Interviewer: What is the target?

Designer: It is a HicB family antitoxin, or possibly one domain of it, from a type II toxin-antitoxin system of a Polyangiaceae bacterium. Every structure and every verdict on binding here comes from modelling the interface, not from measurement.

Interviewer: The target sequence is: MKSGRGVRVVRQDDGKLAARLPGRPECVGYGTTDVEAIAELFAVRTELEGHDAPRLRPADDGGWWAESARHPGCTARGETPAEAIAAVRRMEERWR

The starting design, a minibinder of 70 residues, is: SELERLQRRLDELFARLMATGDPYKERLARTVQTIFQRVAANPSLSEEQKIDNAELAIIVFERLLAEPPQ

In silico complex, binder last:
């Protein structure tokens, strides 16, 4: 039987849901429903599988840093991987 | 091929979601469909990776169809 192989949705302490796939801690989506969390996870994974995927690393305060593959030194922070990716994409549009 | 079968399943589910008249379901369906179209068009992904992504999109659509309207 085929399934969404290894997608796990876990309830966070704040009541939000986190959807994850095995093997990549940065590959996580959040939402108020499991559908929203899984959709965000799908968006994040697609960005990270892309040709010019930004590099993600944990921030000291529990958030995430993203660095543009297009523009070295172009970095942005977000509370979640999705937010960090969105933020670095906005920075890329303004990068000189 | 298996990918083509899954793509037809996705198209069928997408049509059902767009027919619901539920703006929330329609918005999420369009988002997921757009993401999958990028996956399907990416030459750097193997057919097995594309199949895996299609299966994930199908799960989202099936769960979204099952949600009550609200």
């Amino acid at each position: 039987m085929k399934s969404g192989r290894g997608v796990r949705v876990v309830r966070q302490d704040d009541g939000k849901l986190a959807a994850r796939l095995p093997g990549r801690p940065e590959c996580v989506g959040y939402g108020t429903t499991d559908v929203e969390a899984i959709a965000e996870l799908f968006a994040v994974r697609t960005e990270l599988e892309g040709h010019d995927a930004p590099r993600l690393r944990p921030a000291d305060d529990g958030g995430w840093w993203a660095e543009s593959a297009r523009h070295p030194g172009c970095t942005a922070r977000g509370e979640t991987p999705a937010e960090a990716i969105a933020a670095v994409r906005r920075m890329e549009e303004r990068w000189r | 091929s298996e990918l083509e079968r899954l793509q037809r399943r996705l198209d069928e589910l997408f049509a059902r979601l767009m027919a619901t008249g539920d703006p929330y379901k329609e918005r999420l369906a369009r988002t997921v469909q757009t993401i999958f179209q990028r996956v399907a068009a990416n030459p750097s992904l193997s057919e097995e990776q594309k199949i895996d992504n299609a299966e994930l999109a199908i799960i989202v659509f099936e769960r979204l169809l099952a949600e009550p309207p609200q």

Where do they meet?

Designer: Mainly along a helical stretch of the target, from Asp34 to Glu49. Val35, Ile38 and Phe42 form a hydrophobic strip, with the charged Asp34 and Glu36 at one end and Arg45 and Glu49 at the other. The binder covers it with its second and third helices.

Interviewer: What happens on changing alanine 57 to tyrosine, in the binder's third helix?

Designer: The mutation is predicted to impair binding. Ala57 rests against the target's Phe42. Tyrosine keeps that contact and hydrogen bonds to the target backbone at Ala39 and Ala43, but the pose shifts, and the binder's Val32 and Ile35 come off Phe42. The ring is probably too large for the space.

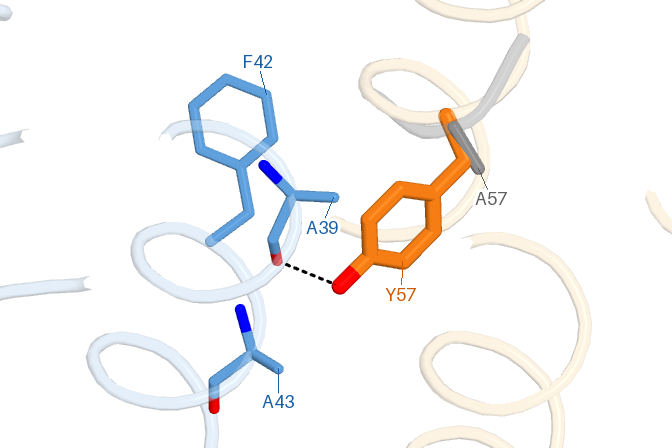
Alanine 57 to tyrosine near the target's Ala39, Phe42 and Ala43, with the old binder laid onto the new pose; in the close-ups, old side chains are gray, new ones orange and target residues blue. Dashes in these pictures mark polar contacts in a single prediction; the text counts only contacts that most of the models share.

Interviewer: And leucine 45 to isoleucine, in the loop between those helices?

Designer: Predicted affinity falls. Leu45 leans on the target's Glu49, whereas isoleucine finds no lasting contact, and the binder's Phe36 also leaves the target's Phe42. Branching nearer the backbone may cost the side chain its reach.

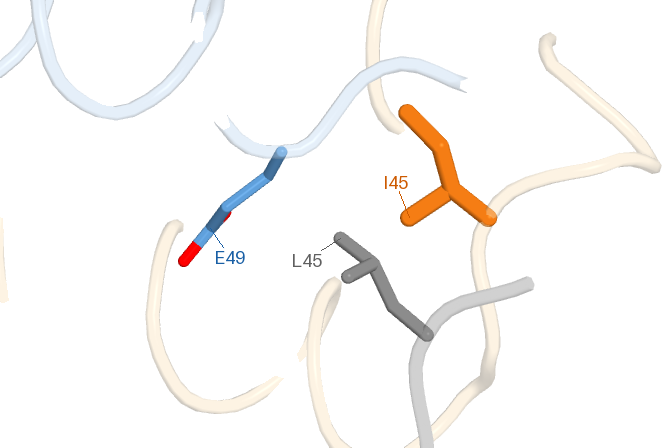
Leucine 45 to isoleucine, beside the target's Glu49.

Interviewer: How about arginine 63 to lysine, in the third helix?

Designer: The predicted effect is positive, and this variant becomes the current lead. Both side chains form a salt bridge with the target's Asp34 and lie against its Val35 and Ile38, a spot suited to a positive tip on a hydrocarbon stem. The unchanged contacts don't explain lysine's advantage.

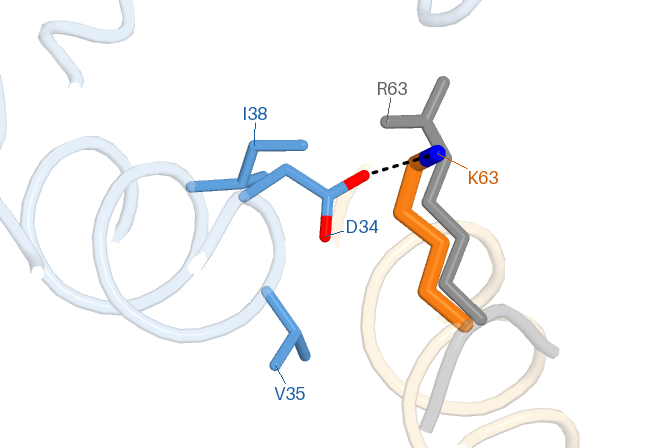
Arginine 63 to lysine, with the target's Asp34, Val35 and Ile38.

Interviewer: What does isoleucine 35 to proline do in the second helix?

Designer: Predicted affinity falls sharply, so Ile35 stays. Proline touches the same target residues, Phe42, Ala43 and Thr46, but contacts elsewhere rearrange. The binder's Tyr24 trades its hydrogen bond to the target's Glu36 for one to Thr33, and Lys63 leaves the target's Ile38. Proline cannot donate a backbone hydrogen bond, so it may distort this helix.

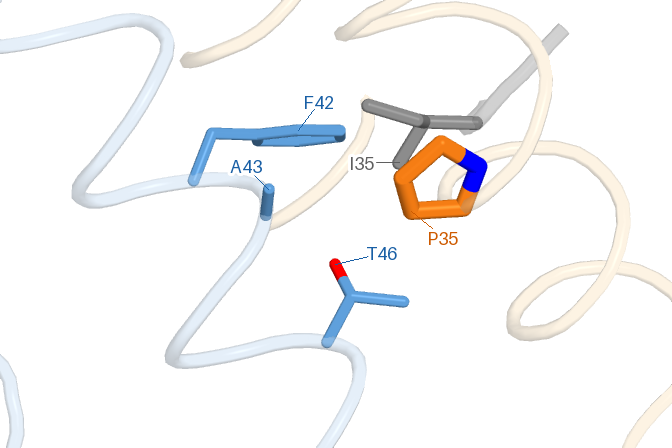
Isoleucine 35 to proline, facing the target's Phe42, Ala43 and Thr46.

Interviewer: In the same helix, what about leucine 28 to phenylalanine?

Designer: That is predicted to impair binding. Leu28 only grazes the target's Val35 and Ala39. Phenylalanine presses on both and on Glu36, but the binder's Tyr24 stops packing against Glu36. The larger ring seems to gain contact at its neighbour's expense.

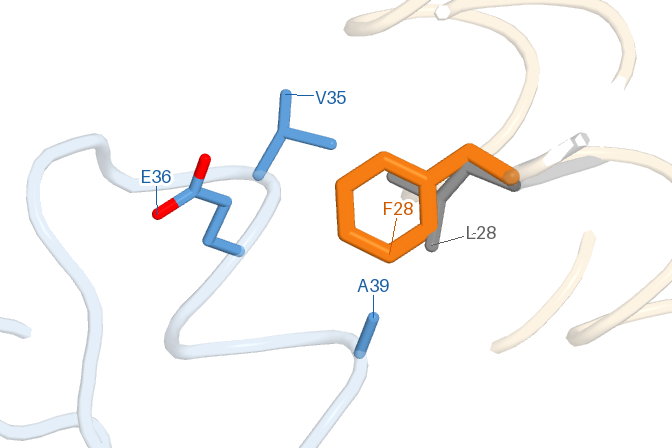
Leucine 28 to phenylalanine, with the target's Val35, Glu36 and Ala39.

Interviewer: Suppose a variant combines tyrosine 24 to histidine, aspartate 52 to glutamate and leucine 56 to glutamine.

Designer: The predicted effect is strongly negative, and the complex has no reliable pose. In the current lead, Tyr24 hydrogen bonds to the target's Glu36, Asp52 brushes its Arg45, and Leu56 covers its Ile38 and Phe42. A polar glutamine on that hydrophobic patch is a plausible cause, but the mutations can't be separated.

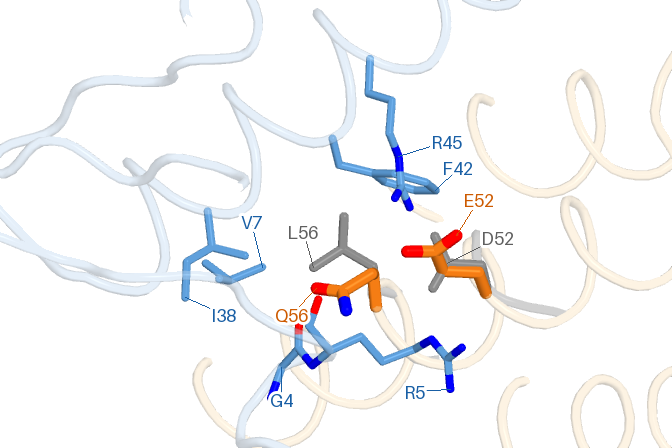
Leucine 56 to glutamine and aspartate 52 to glutamate, laid onto the earlier design's pose near the target's Ile38, Phe42 and Arg45.

Interviewer: And leucine 28 to proline?

Designer: Predicted affinity falls steeply, again without a dependable pose. Leu28 has only light contact with the target's Val35 and Ala39, so I suspect disruption of the second helix more than lost packing.

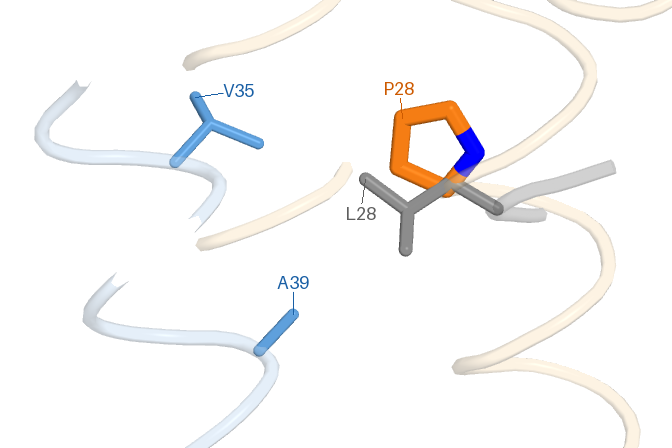
Leucine 28 to proline, near the target's Val35 and Ala39.

Interviewer: What about glutamate 55 to glutamine, leucine 56 to histidine and lysine 63 to asparagine, all in the third helix?

Designer: Together they are predicted to impair binding severely, and the model cannot place the binder with confidence. Glu55 has no stable target contact in the current lead. However, histidine brings polarity to the target's Ile38 and Phe42, and asparagine lacks the charge for the salt bridge to its Asp34. Either or both could be responsible.

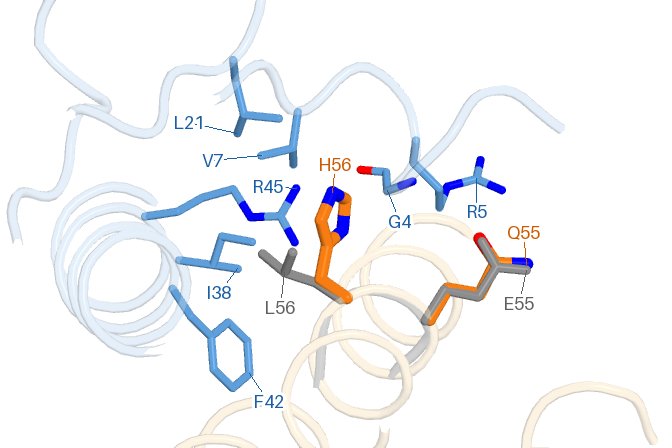
Leucine 56 to histidine and glutamate 55 to glutamine, laid onto the earlier design's pose near the target's Arg5, Ile38 and Phe42.

Interviewer: How does a variant with phenylalanine 36 to alanine, asparagine 42 to histidine and glutamate 67 to aspartate fare?

Designer: The predicted effect is negative. In the second helix, Phe36 packs against the target's Phe42, which alanine scarcely reaches. The binder's loop residue 42 only skims the target either way, and Asp67, like Glu67, puts a negative charge near the target's Asp34. Lost hydrophobic cover is a reasonable guess, though it isn't isolated.

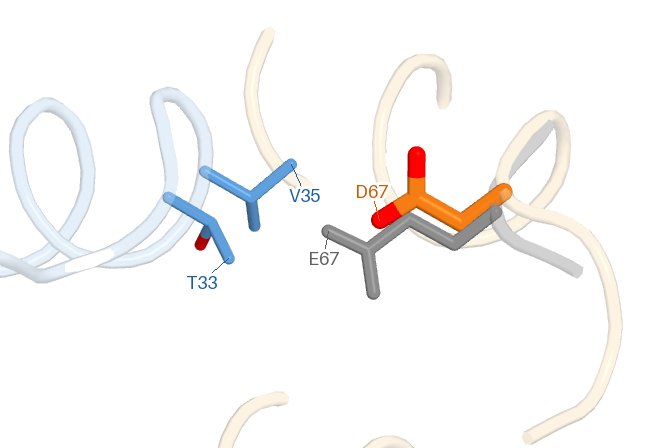
Glutamate 67 to aspartate, near the target's Thr33 and Val35.

Interviewer: Take asparagine 53 to aspartate, leucine 56 to methionine and leucine 64 to isoleucine, in the third helix.

Designer: Predicted affinity falls a long way. Asn53 hydrogen bonds to the target's Arg45 and Glu49, while aspartate forms a salt bridge with Arg45 and loses the bond to Glu49. Met56 abandons the target's Ile38 and Phe42 for Gly4, and Ile64 keeps leucine's contact with the target's Val35. Whichever mutation matters most, the new salt bridge doesn't compensate.

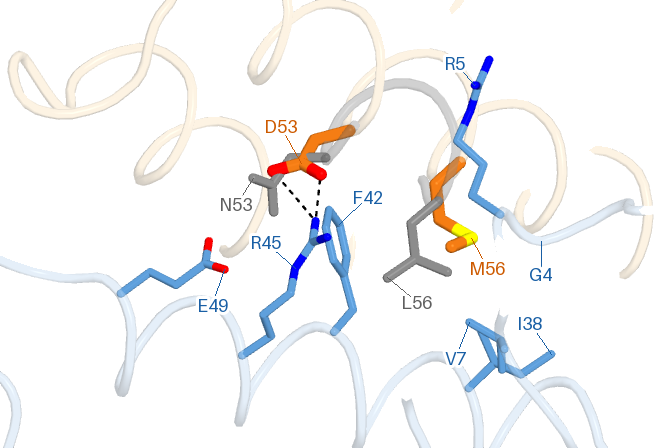
Leucine 56 to methionine and asparagine 53 to aspartate, with the target's Gly4, Ile38, Phe42, Arg45 and Glu49.

Interviewer: What about leucine 64 to valine alone?

Designer: It is predicted to impair binding greatly, and no trustworthy pose emerges. Leu64 sits on the target's Val35, at one end of the hydrophobic strip. Valine is shorter and less comfortable in a helix, so leucine's particular shape may matter here.

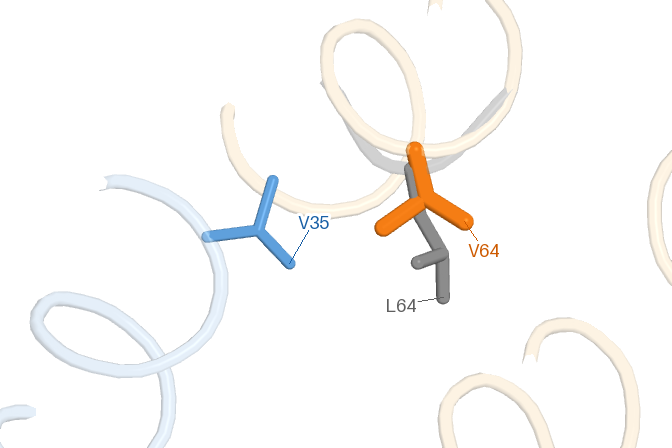
Leucine 64 to valine, beside the target's Val35.

Interviewer: And alanine 57 to proline?

Designer: Predicted affinity rises substantially, making this the current lead. Proline keeps alanine's contact with the target's Phe42. Nearby, Leu56 gains the target's Leu41, Ile59 moves from the target's Gly4 to Ile38, and Lys63 adds packing against Asp34, although Asn53 leaves Phe42. A compact ring may fit where tyrosine doesn't and reseat the helix a little. That is an inference, and a surprising result given how often proline disrupts helices.

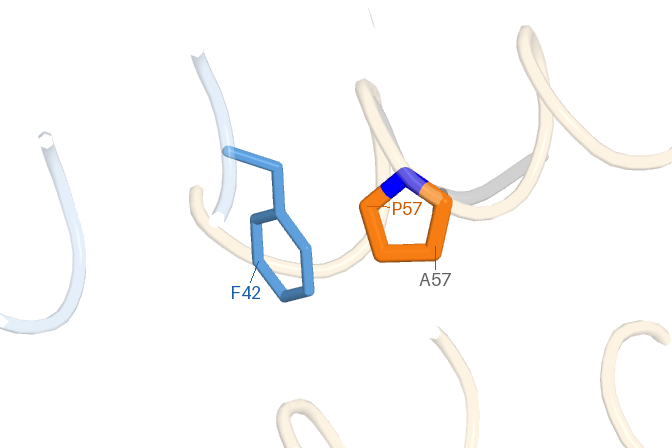
Alanine 57 to proline, against the target's Phe42.

Interviewer: With Pro57 in place, what does leucine 28 to phenylalanine do?

Designer: The predicted effect is still negative. Leu28 now packs against the target's Val35 and Ala39, and phenylalanine adds Glu36. Once more the binder's Tyr24 loses its packing on Glu36, and Ile59 also leaves the target's Ile38. Despite some gains elsewhere, the repetition suggests crowding.

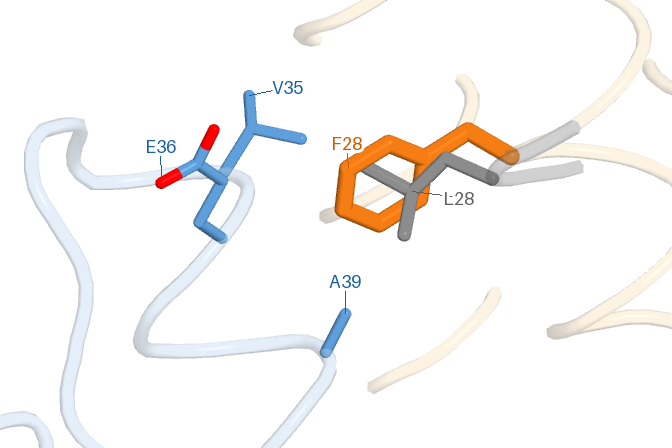
Leucine 28 to phenylalanine in the Pro57 design, with the target's Val35, Glu36 and Ala39.

Interviewer: What about threonine 31 to arginine, in the second helix?

Designer: Predicted affinity is essentially unchanged, and the current lead keeps threonine. Thr31 has no consistent target contact, and arginine merely grazes the target's Ala43, which offers it no opposite charge.

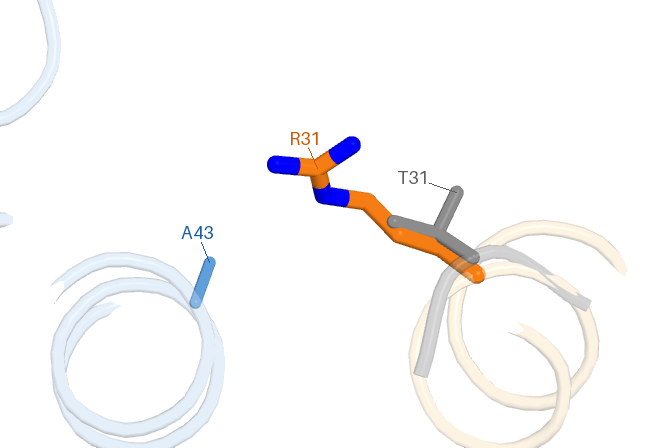
Threonine 31 to arginine, near the target's Ala43.

Interviewer: And phenylalanine 36 to leucine, isoleucine 51 to valine and asparagine 53 to leucine together?

Designer: That combination is predicted to improve binding and becomes the current lead. Leu36 keeps the contact with the target's Phe42, and residue 51 has no stable contact before or after. Leu53 replaces hydrogen bonds to the target's Arg45 and Glu49 with packing, probably along their hydrocarbon stems. The binder's Asp52 gains a salt bridge with Arg45, and its Leu45 and Gln49 engage Glu49, while Ile59 loses the target's Ile38. The credit belongs to the set.

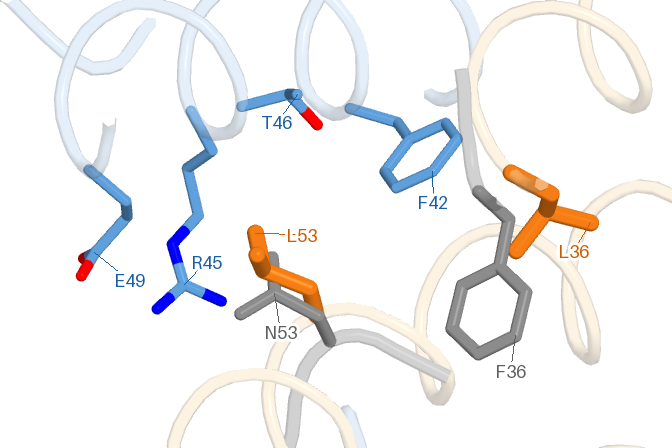
Asparagine 53 to leucine and phenylalanine 36 to leucine, with the target's Phe42, Arg45, Thr46 and Glu49.

Interviewer: What happens with leucine 64 to tryptophan?

Designer: The predicted effect is heavily negative. Tryptophan still touches the target's Val35, but Tyr24 loses its packing on the target's Glu36, and the binder's Gln49 loses its hydrogen bond to the target's Glu49. Since valine also fares poorly, fit seems to matter more here than hydrophobic bulk.

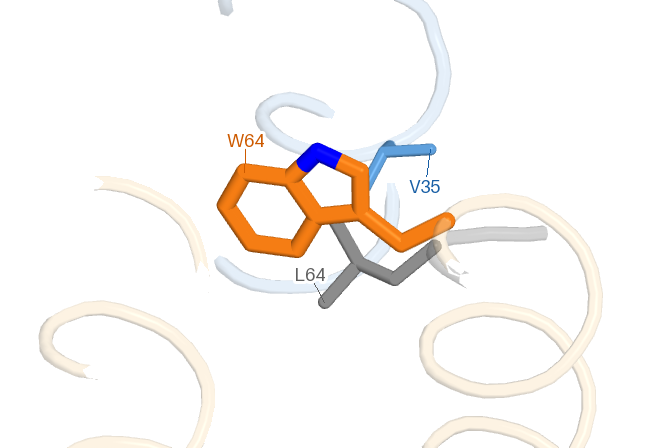
Leucine 64 to tryptophan, beside the target's Val35.

Interviewer: Which design is best overall?

Designer: The one carrying Leu36, Val51, Leu53, Pro57 and Lys63. Its modelled interface is confident, and its predicted affinity is far above the starting design's. Its sequence is: SELERLQRRLDELFARLMATGDPYKERLARTVQTILQRVAANPSLSEEQKVDLAELPIIVFEKLLAEPPQ

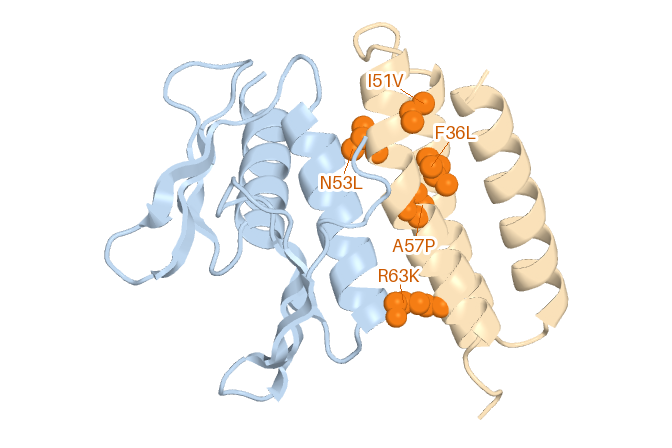
The whole final complex, with the target pale blue, the binder pale orange and side chains that differ from the start as orange spheres.

Interviewer: So what does this target want from a binder?

Designer: The predictions favor well-fitted hydrophobic cover for its strip. The binder's Val32, Ile35, Leu36, Leu56 and compact Pro57 surround the target's Phe42. Leu56 and Val60 cover its Ile38, and Leu28 and Leu64 meet its Val35.

At one end, they favor Lys63 paired with the target's Asp34, and Tyr24 hydrogen bonded to its Glu36. At the other, the best design pairs Asp52 with the target's Arg45, engages its Glu49 through Leu45 and Gln49, and lays Leu53 across both target residues.

They disfavor the aromatic rings tried at binder positions 28, 57 and 64, proline at 28 or 35, isoleucine at 45 and valine at 64. Every variant replacing Leu56 also fares poorly, though always alongside other mutations. Overall, the predictions favor side chains that fit their space without displacing a neighbour's contacts.